Mutations in a nanobody designed against a Corynebacterium DUF3151 domain-containing protein

Target, the DUF3151 domain-containing protein: MAEQIRHSRDLFGAEHPEVRLPQELASSIPAEGAAGAGTAQSRESLEAAVSENLKDSGAWAALAEVLLAEGQSVQAYACARTGYHRGLDALRGNGWRGTGPVPWDHEPNQGVLRAIGALVQTARALGEDDEVVRCLNLLHDCDPAAAPALGLDGSGKKADSKPISEPGATPPAES

Starting nanobody, numbered sequentially along the chain: QVQLQESGGGLVQAGGSLRLSCAASGNTSSINMVGWYRQAPGKEREFVAAIFAIGFRTYADSVKGRFTISRDNAKNTVYLQMNSLKPEDTAVYYCASNFGEYWGQGTQVTVSS

Here is the predicted structure of the unmutated complex.
């Protein structure tokens, strides 16, 4: 009988254990702290961060986010995919079997969850709608709180795949 | 649907400061980032700064150290504090959410010598 341990269950009732990554796997690129706001970063500093630790899924996610903000959707997608892959490897190395709880409120887990979210954003920008749905479902399976924390609409919402304009372009007119 | 409204632009002398505001309304819970972009006459629009839902901030190299992006979640408003302004900062400044899904109308910033 389960006590306070958070689990998810498959169709046949098998439990999938909660994964909490160890502190040494926390990303070098933290989310905003309560005091003093988050760390200011640029593309150059994030490129250095991923070069220093190629397994830092949070740093890859941050680089993807910056590249997407700069209008470089393909490069952003590649970085998000890298962070996603590195993050899932870390989860698997720590007991994850492809499904089950990965709590957002556990800071070392935020890197992989952020990378899944970055893949949602970059897939949306490139019109890869099936990947958007798959990643939102994965995020929800990890923690229903993760997508709201990342500013996403939750699983299953249709993607608006209108890409960001190149730098210097006139803002899009409303239809 | 998200609507964005910029304010705070104007004329300022070089070395001066301005604070821009981007007020968001509508389905604000779906906003995962707000970015500032600028376009000078005859130039392409360029990225200035962004803040993400989790609080992560990033800046273009040309403004890093001079500009600070922040937010007030209670007011659904993102701010761009622009210090040490230079004539080359003269542009129409736009805020955008979710990597360009929604755009504001723009606010003029003019920095005189």
């Amino acid at each position: 009988m389960a006590e306070q341990i958070r689990h998810s269950r498959d169709l046949f009732g098998a439990e999938h254990p909660e994964v909490r990554l160890p502190q040494e796997l926390a990303s070098s690129i933290p989310a905003e702290g309560a005091a003093g706001a988050g760390t200011a970063q640029s593309r150059e500093s994030l490129e250095a961060a991923v070069s220093e630790n190629l397994k830092d899924s949070g740093a890859w996610a941050a680089l993807a986010e910056v590249l997407l903000a700069e209008g470089q959707s393909v490069q952003a997608y590649a970085c998000a995919r890298t962070g996603y892959h590195r993050g899932l490897d870390a989860l698997r190395g720590n007991g994850w079997r492809g499904t089950g709880p990965v709590p957002w409120d556990h800071e070392p887990n935020q890197g992989v969850l952020r990378a899944i979210g970055a893949l949602v954003q970059t897939a949306r920008a490139l019109g890869e709608d099936d990947e958007v749905v798959r990643c939102l479902n994965l995020l929800h399976d990890c923690d229903p709180a993760a997508a709201p924390a990342l500013g996403l609409d939750g699983s299953g919402k249709k993607a608006d795949s209108k890409p960001i304009s190149e730098p210097g372009a006139t803002p899009p007119a409303e239809s | 649907q998200v609507q964005l409204q910029e304010s705070g632009g104007g004329l300022v002398q070089a070395g001066g400061s301005l604070r821009l505001s981007c007020a968001a309304s509508g389905n604000t819970s779906s906003i995962n980032m707000v970015g500032w972009y600028r376009q000078a006459p005859g130039k392409e629009r360029e990225f200035v700064a962004a803040i993400f839902a989790i609080g992560f901030r990033t800046y273009a190299d040309s403004v890093k150290g001079r500009f600070t992006i922040s937010r007030d979640n209670a007011k659904n408003t993102v701010y761009l504090q622009m210090n040490s302004l230079k004539p080359e900062d003269t542009a129409v400044y736009y805020c955008a959410s979710n990597f360009g899904e929604y755009w504001g109308q723009g606010t003029q910033v003019t920095v005189s010598s």

Structures and binding outcomes alike are in silico predictions from a model of the interface, not measurements.

Step 1 introduces Arg57→Tyr and Thr58→Asn into CDR2 of the starting nanobody, which is the initial baseline. Arg57 grazes target Gln41, while Thr58 hydrogen-bonds to that residue's backbone and rests against target Val66. The pair is predicted to be very harmful and is dropped. No reliable binding pose emerges, and this step cannot separate the two mutations.

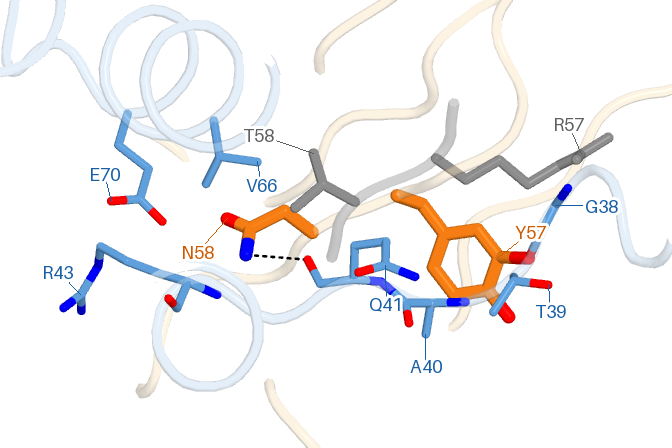
Arg57→Tyr and Thr58→Asn near target Gln41, Val66 and Glu70, with old side chains in gray, new ones in orange and target residues in blue. In every panel, a dashed line is a polar contact in that particular model; the text goes by what most predictions agree on, which may be fewer bonds.

Step 2 combines Ile54→Asn in CDR2 with Gly100→Met in CDR3. Ile54 nestles among target Ala31, Trp104, Arg114 and Leu150, whereas Gly100 only brushes target Ile164. The predicted effect is strongly negative, so the baseline stays. The variant cannot be placed with confidence. Asparagine may fit the site poorly, or methionine may crowd CDR3.

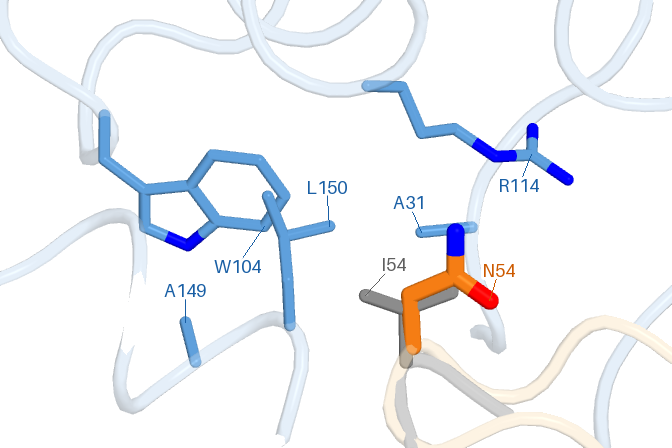
Ile54→Asn overlaid on the baseline pose, with target Ala31, Trp104, Arg114 and Leu150.

Step 3 makes Phe52→Leu in CDR2, where the ring lies against Glu65 in a target helix. This is predicted to be very harmful and is not kept. No dependable pose is found. Since leucine is also hydrophobic, the size or flat shape of the ring probably matters.

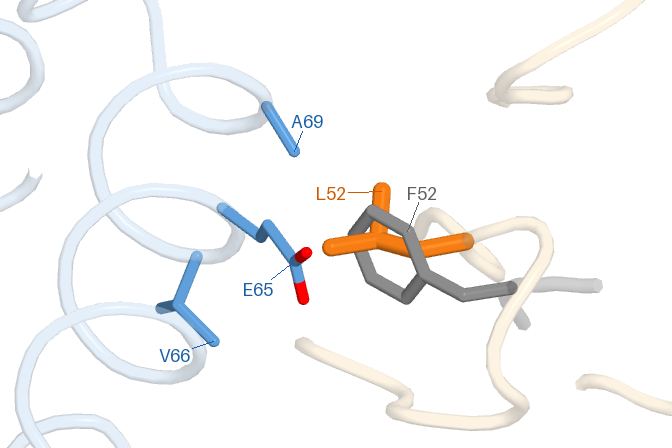
Phe52→Leu beside target Glu65, Val66 and Ala69.

Step 4 tests Ala53→Gly, at a CDR2 residue in light contact with target Ala149, Leu150 and Gly151. The predicted effect is negative, and alanine stays. Glycine still grazes the first two, and binder Met33 gains packing on target Ala69. However, binder Phe56 loses target Arg114, and binder Tyr59 loses its backbone hydrogen bond to target Gln41. A more flexible CDR2 could account for these losses.

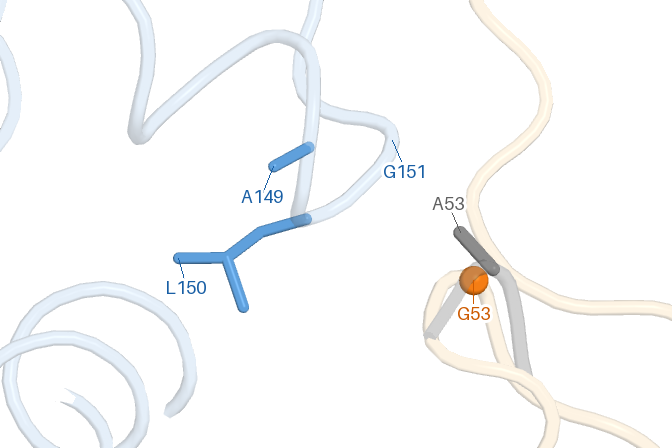
Ala53→Gly beside target Ala149, Leu150 and Gly151.

In step 5, Ile31→Val shortens a CDR1 side chain that skims target Gly151. The mutation is predicted to be harmless, with no clear gain, and is not adopted. Valine makes the same faint contact, suggesting that the extra carbon contributes little.

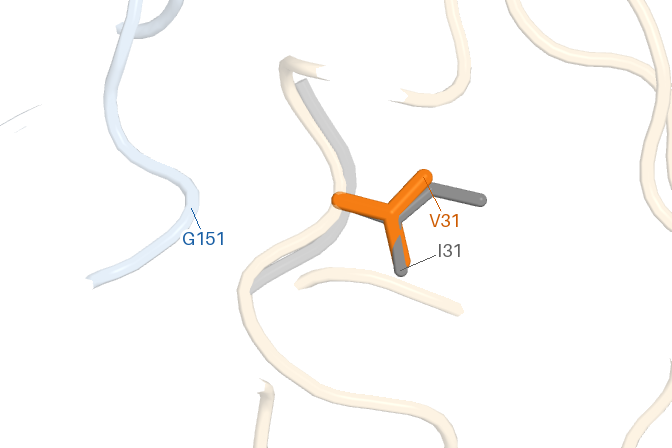
Ile31→Val beside target Gly151.

Step 6 pairs Ser29→Tyr with Ser30→Leu in CDR1. Ser29 has no consistent partner, and Ser30 lightly touches target Gly151 and Lys157. Together they are predicted to be harmful, and both are discarded. Tyr29 reaches target Lys157, but Leu30 makes no lasting contact and binder Asn32 loses its hydrogen bond to target Gln121. That loss may outweigh the new packing, though it cannot be assigned to either mutation.

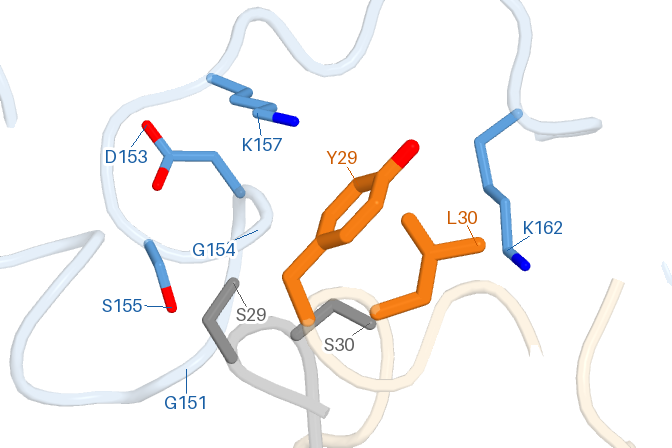
Ser29→Tyr and Ser30→Leu near target Gly151, Asp153 and Lys157.

Step 7 is Gly55→Ile, at a CDR2 position that just reaches target Glu32. A large negative effect is predicted, leaving the baseline unchanged. There is no credible pose to inspect. Isoleucine branches right next to the backbone and may restrict a bend that glycine allows.

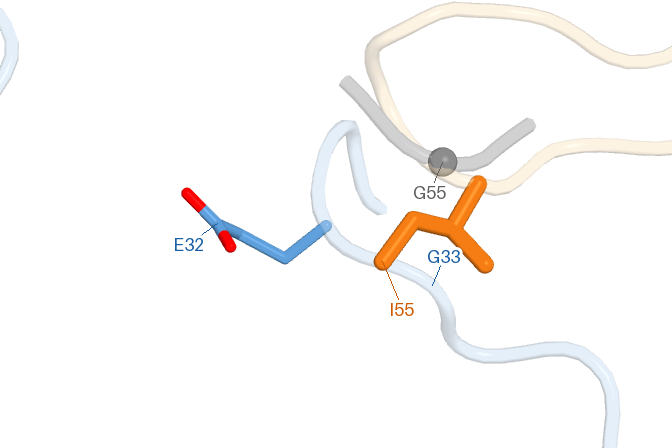
Gly55→Ile near target Glu32 and Gly33.

In step 8, Asn32→Gln lengthens the CDR1 residue that hydrogen-bonds to target Gln121 and sits against target Gly151. It is predicted to be very harmful and is set aside. The nanobody has no well-defined placement. Glutamine keeps the amide but carries it one carbon farther out, so this site probably requires a precise reach.

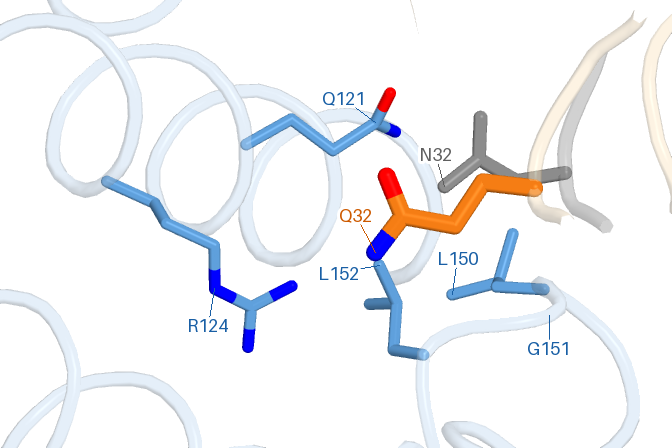
Asn32→Gln near target Gln121, Arg124 and Gly151.

Step 9 applies Thr58→Asn alone, again replacing the residue that bonds to the backbone of target Gln41 and touches target Val66. The predicted effect is strongly negative, and the baseline stands. With no reliable pose here either, this mutation is enough to account for the result of step 1. The longer polar side chain may be hard to accommodate beside the valine.

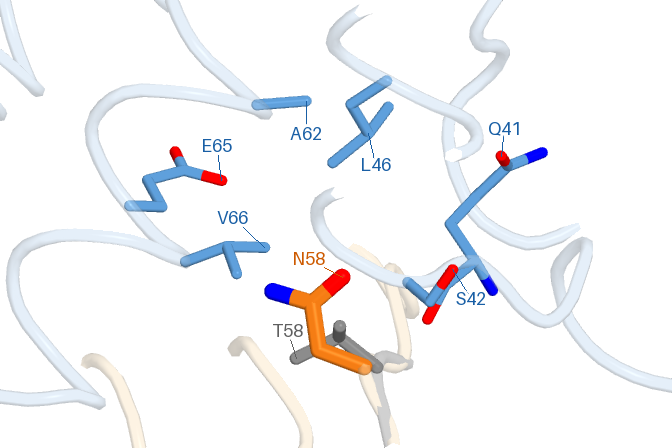
Thr58→Asn overlaid on the baseline pose, with target Gln41, Ser42 and Val66.

Step 10 tries Gly55→Tyr at the glycine bordering target Glu32. The predicted effect is about neutral, and glycine is retained. Tyr55 grazes target Thr39, with which binder Arg57 gains a backbone hydrogen bond. Meanwhile, binder Ile54 loses target Trp104, and binder Phe56 loses target Ile29 and Arg114. The gains and losses may roughly cancel, and bulk alone does not explain the result with isoleucine.

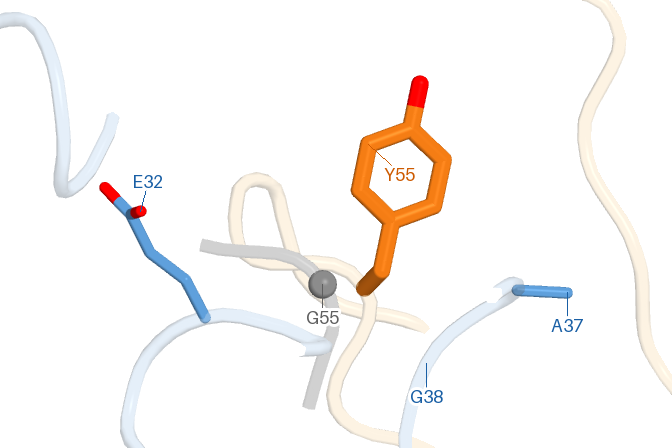
Gly55→Tyr near target Glu32, Ala37 and Gly38.

Step 11 joins Phe56→Lys in CDR2 to Gly100→Ser in CDR3. Phe56 is enclosed by target Ile29, Gln41, Ala62, Val66 and Arg114, while Gly100 has only its faint contact with target Ile164. The combination is predicted to be very harmful and is rejected. No convincing pose results. Placing a positive charge in a largely nonpolar pocket beside an arginine is a plausible cause, although the serine may contribute.

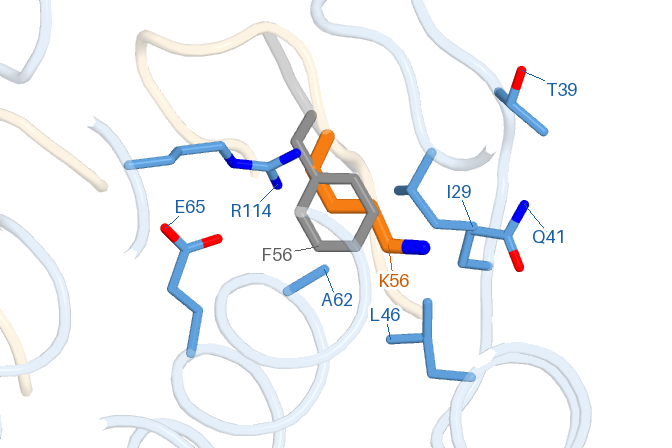
Phe56→Lys overlaid on the baseline pose, with target Ile29, Gln41, Ala62 and Arg114.

Step 12 makes Phe56→Asp by itself, in the same pocket between target Ile29, Ala62, Val66 and Arg114. Here too the predicted effect is strongly negative, so phenylalanine remains. The complex has no trustworthy pose. Although aspartate could in principle pair with the arginine, the pocket appears to prefer a large hydrophobic ring to a charge.

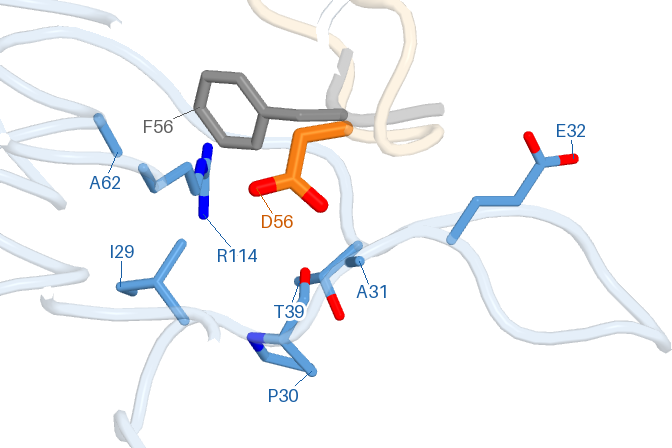
Phe56→Asp overlaid on the baseline pose, with target Ile29, Ala62 and Arg114.

In step 13, Gly55→Arg puts a positive charge where glycine brushes target Glu32. This is predicted to be harmful and is not carried forward. Arg55 forms no salt bridge with the glutamate and merely skims target Gly38 and Thr39. Binder Arg57 gains a backbone hydrogen bond to target Thr39, but binder Tyr59 loses its own to target Gln41, and binder Phe56 loses target Ile29. The Tyr59 bond, which survives with tyrosine at position 55, may make the difference.

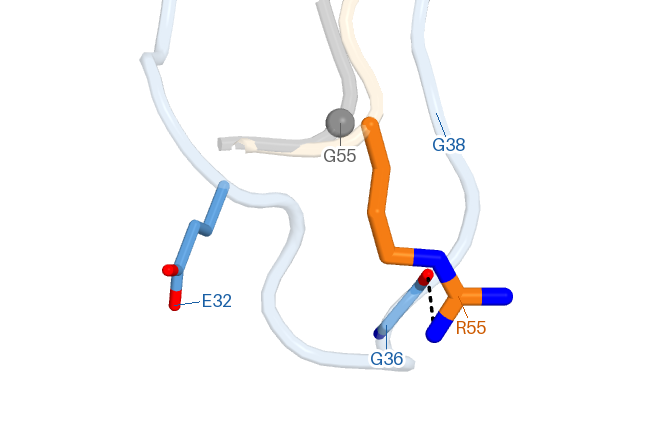
Gly55→Arg near target Glu32, Gly36 and Gly38.

Step 14 combines Asn32→Asp with Gly55→Lys, altering both the partner of target Gln121 and Gly151 and the glycine next to target Glu32. The pair is predicted to be very harmful, and neither is kept. The placement of the nanobody is uncertain. Aspartate gives up the amide's hydrogen-bond donor and adds a charge, but lysine could also disturb CDR2, as arginine seems to.

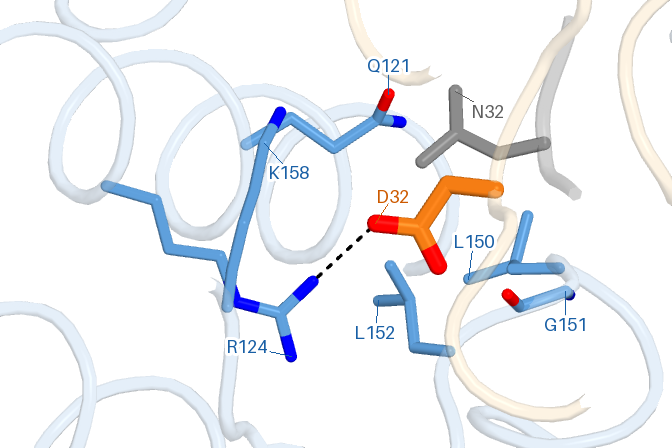
Asn32→Asp near target Gln121, Arg124 and Gly151.

Step 15 introduces Met33→Phe at a CDR1 residue in marginal contact with target Ala69. The predicted effect is negative, so methionine stays. The ring does pack against the alanine, yet binder Phe56 loses target Ile29, and the backbone bond between binder Tyr59 and target Gln41 disappears. The rigid ring may improve a local contact while displacing CDR2.

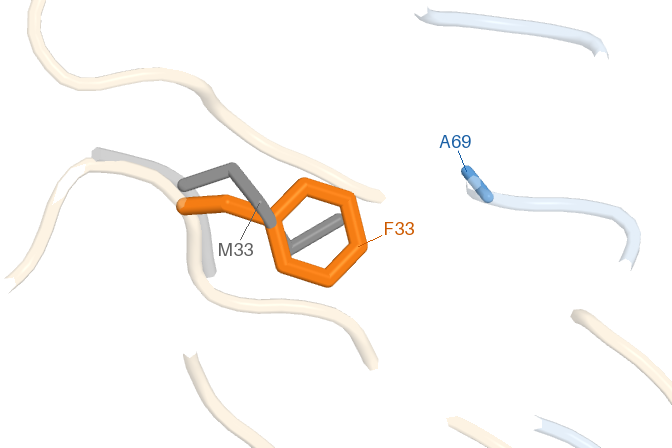
Met33→Phe beside target Ala69.

Step 16 pairs Ser29→Phe in CDR1 with Ile54→Thr in CDR2. Ser29 lacks a regular partner, and Ile54 contacts target Ala31, Trp104, Arg114 and Leu150. The pair is predicted to be helpful and becomes the new baseline. Phe29 only grazes target Asp153. Thr54 gives up target Arg114 but keeps the other contacts and adds a hydrogen bond to the backbone of target Ala31. Threonine is branched like isoleucine and carries a hydroxyl, which could let it both pack and bond here, but neither mutation is tested alone.

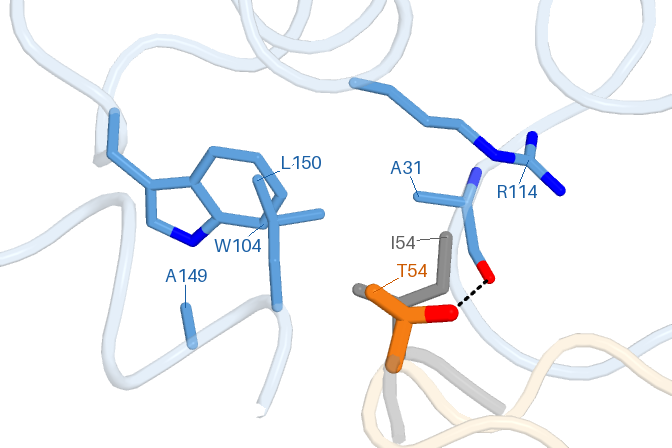
Ile54→Thr among target Ala31, Trp104, Arg114 and Leu150.

Step 17 repeats Ala53→Gly on this new baseline, where alanine still lightly touches target Ala149, Leu150 and Gly151. A large negative effect is predicted, and the mutation is dropped. Glycine keeps those faint contacts, while binder Asn32 gains packing on target Leu152 and loses its hydrogen bond to target Gln121. In both backgrounds the losses occur at other residues, suggesting that alanine helps hold the binding loops in place.

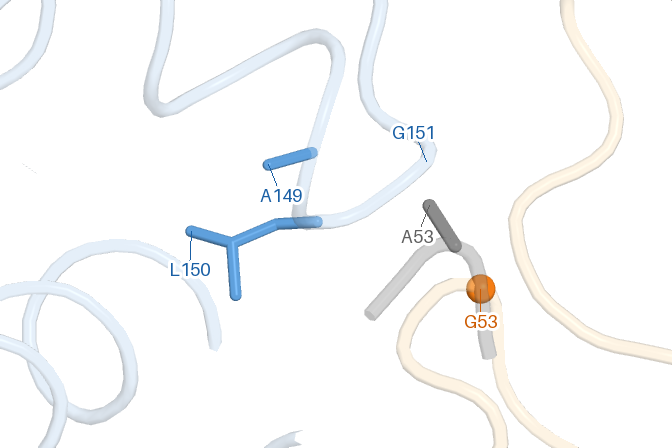
Ala53→Gly next to target Ala149, Leu150 and Gly151.

Step 18 makes Thr58→Ala, removing the hydroxyl from the position that bonds to the backbone of target Gln41 and packs against target Val66. The predicted effect is positive, and the mutation joins the baseline. Ala58 touches both residues only lightly. Binder Phe56 exchanges target Val66 for Leu46, and binder Arg57 gains a hydrogen bond to the backbone of target Ala34. The threonine's bond is thus dispensable in this background. Given the result with asparagine, a small side chain may be what lets CDR2 settle against the target.

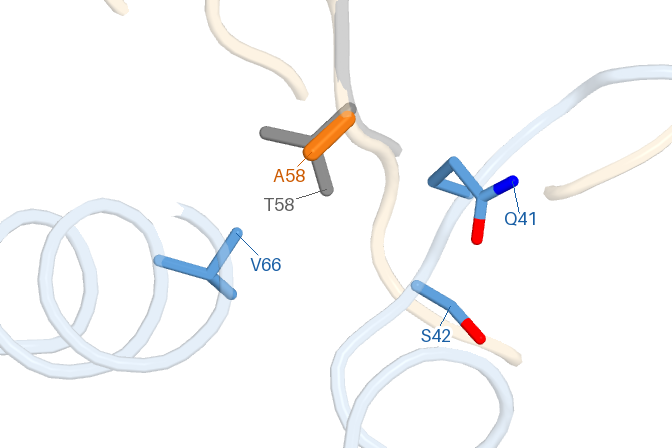
Thr58→Ala beside target Gln41, Ser42 and Val66.

The best design overall carries Ser29→Phe, Ile54→Thr and Thr58→Ala. Its interface is modelled with confidence, and its predicted binding is far better than that of the starting nanobody.

Best design: QVQLQESGGGLVQAGGSLRLSCAASGNTFSINMVGWYRQAPGKEREFVAAIFATGFRAYADSVKGRFTISRDNAKNTVYLQMNSLKPEDTAVYYCASNFGEYWGQGTQVTVSS

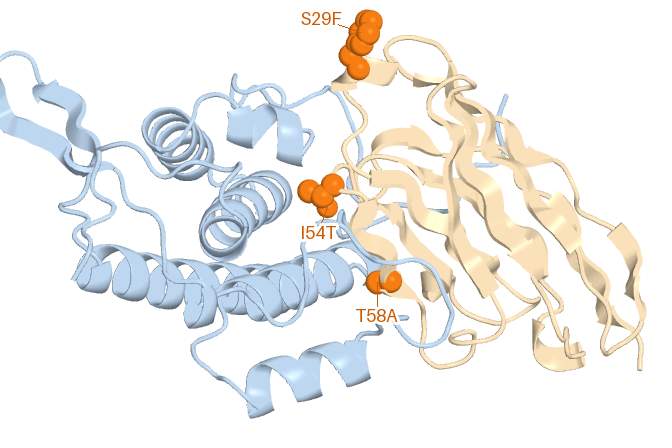
The final complex, with the target in pale blue, the binder in pale orange and side chains that differ from the start as orange spheres.

For this target, the predictions favor an interface centered on CDR2. They favor aromatic rings at binder Phe52, against target Glu65, and at binder Phe56, in the pocket formed by target Ile29, Gln41, Leu46, Ala62 and Arg114. Alanine is preferred at binder positions 53 and 58. Threonine at position 54, seen only together with Phe29, offers packing on target Trp104 and Leu150 plus a hydrogen bond to the backbone of target Ala31. In CDR1, the short amide of Asn32 is favored as the partner of target Gln121. That bond and the backbone bond from binder Tyr59 to target Gln41 appear worth protecting, since every modelled variant that loses either fares worse. Binder Tyr37, Phe47 and Phe99 add packing around target Ala69, though none is varied here.

In the binder, the predictions argue against leucine at 52, glycine at 53, a charge at 56, asparagine at 58, glutamine at 32 and phenylalanine at 33. Position 55 tolerates tyrosine but disfavors isoleucine and arginine, and position 31 accepts valine without benefit. Overall, they favor side chains that preserve the fit of neighboring residues over those that add a local contact at its expense.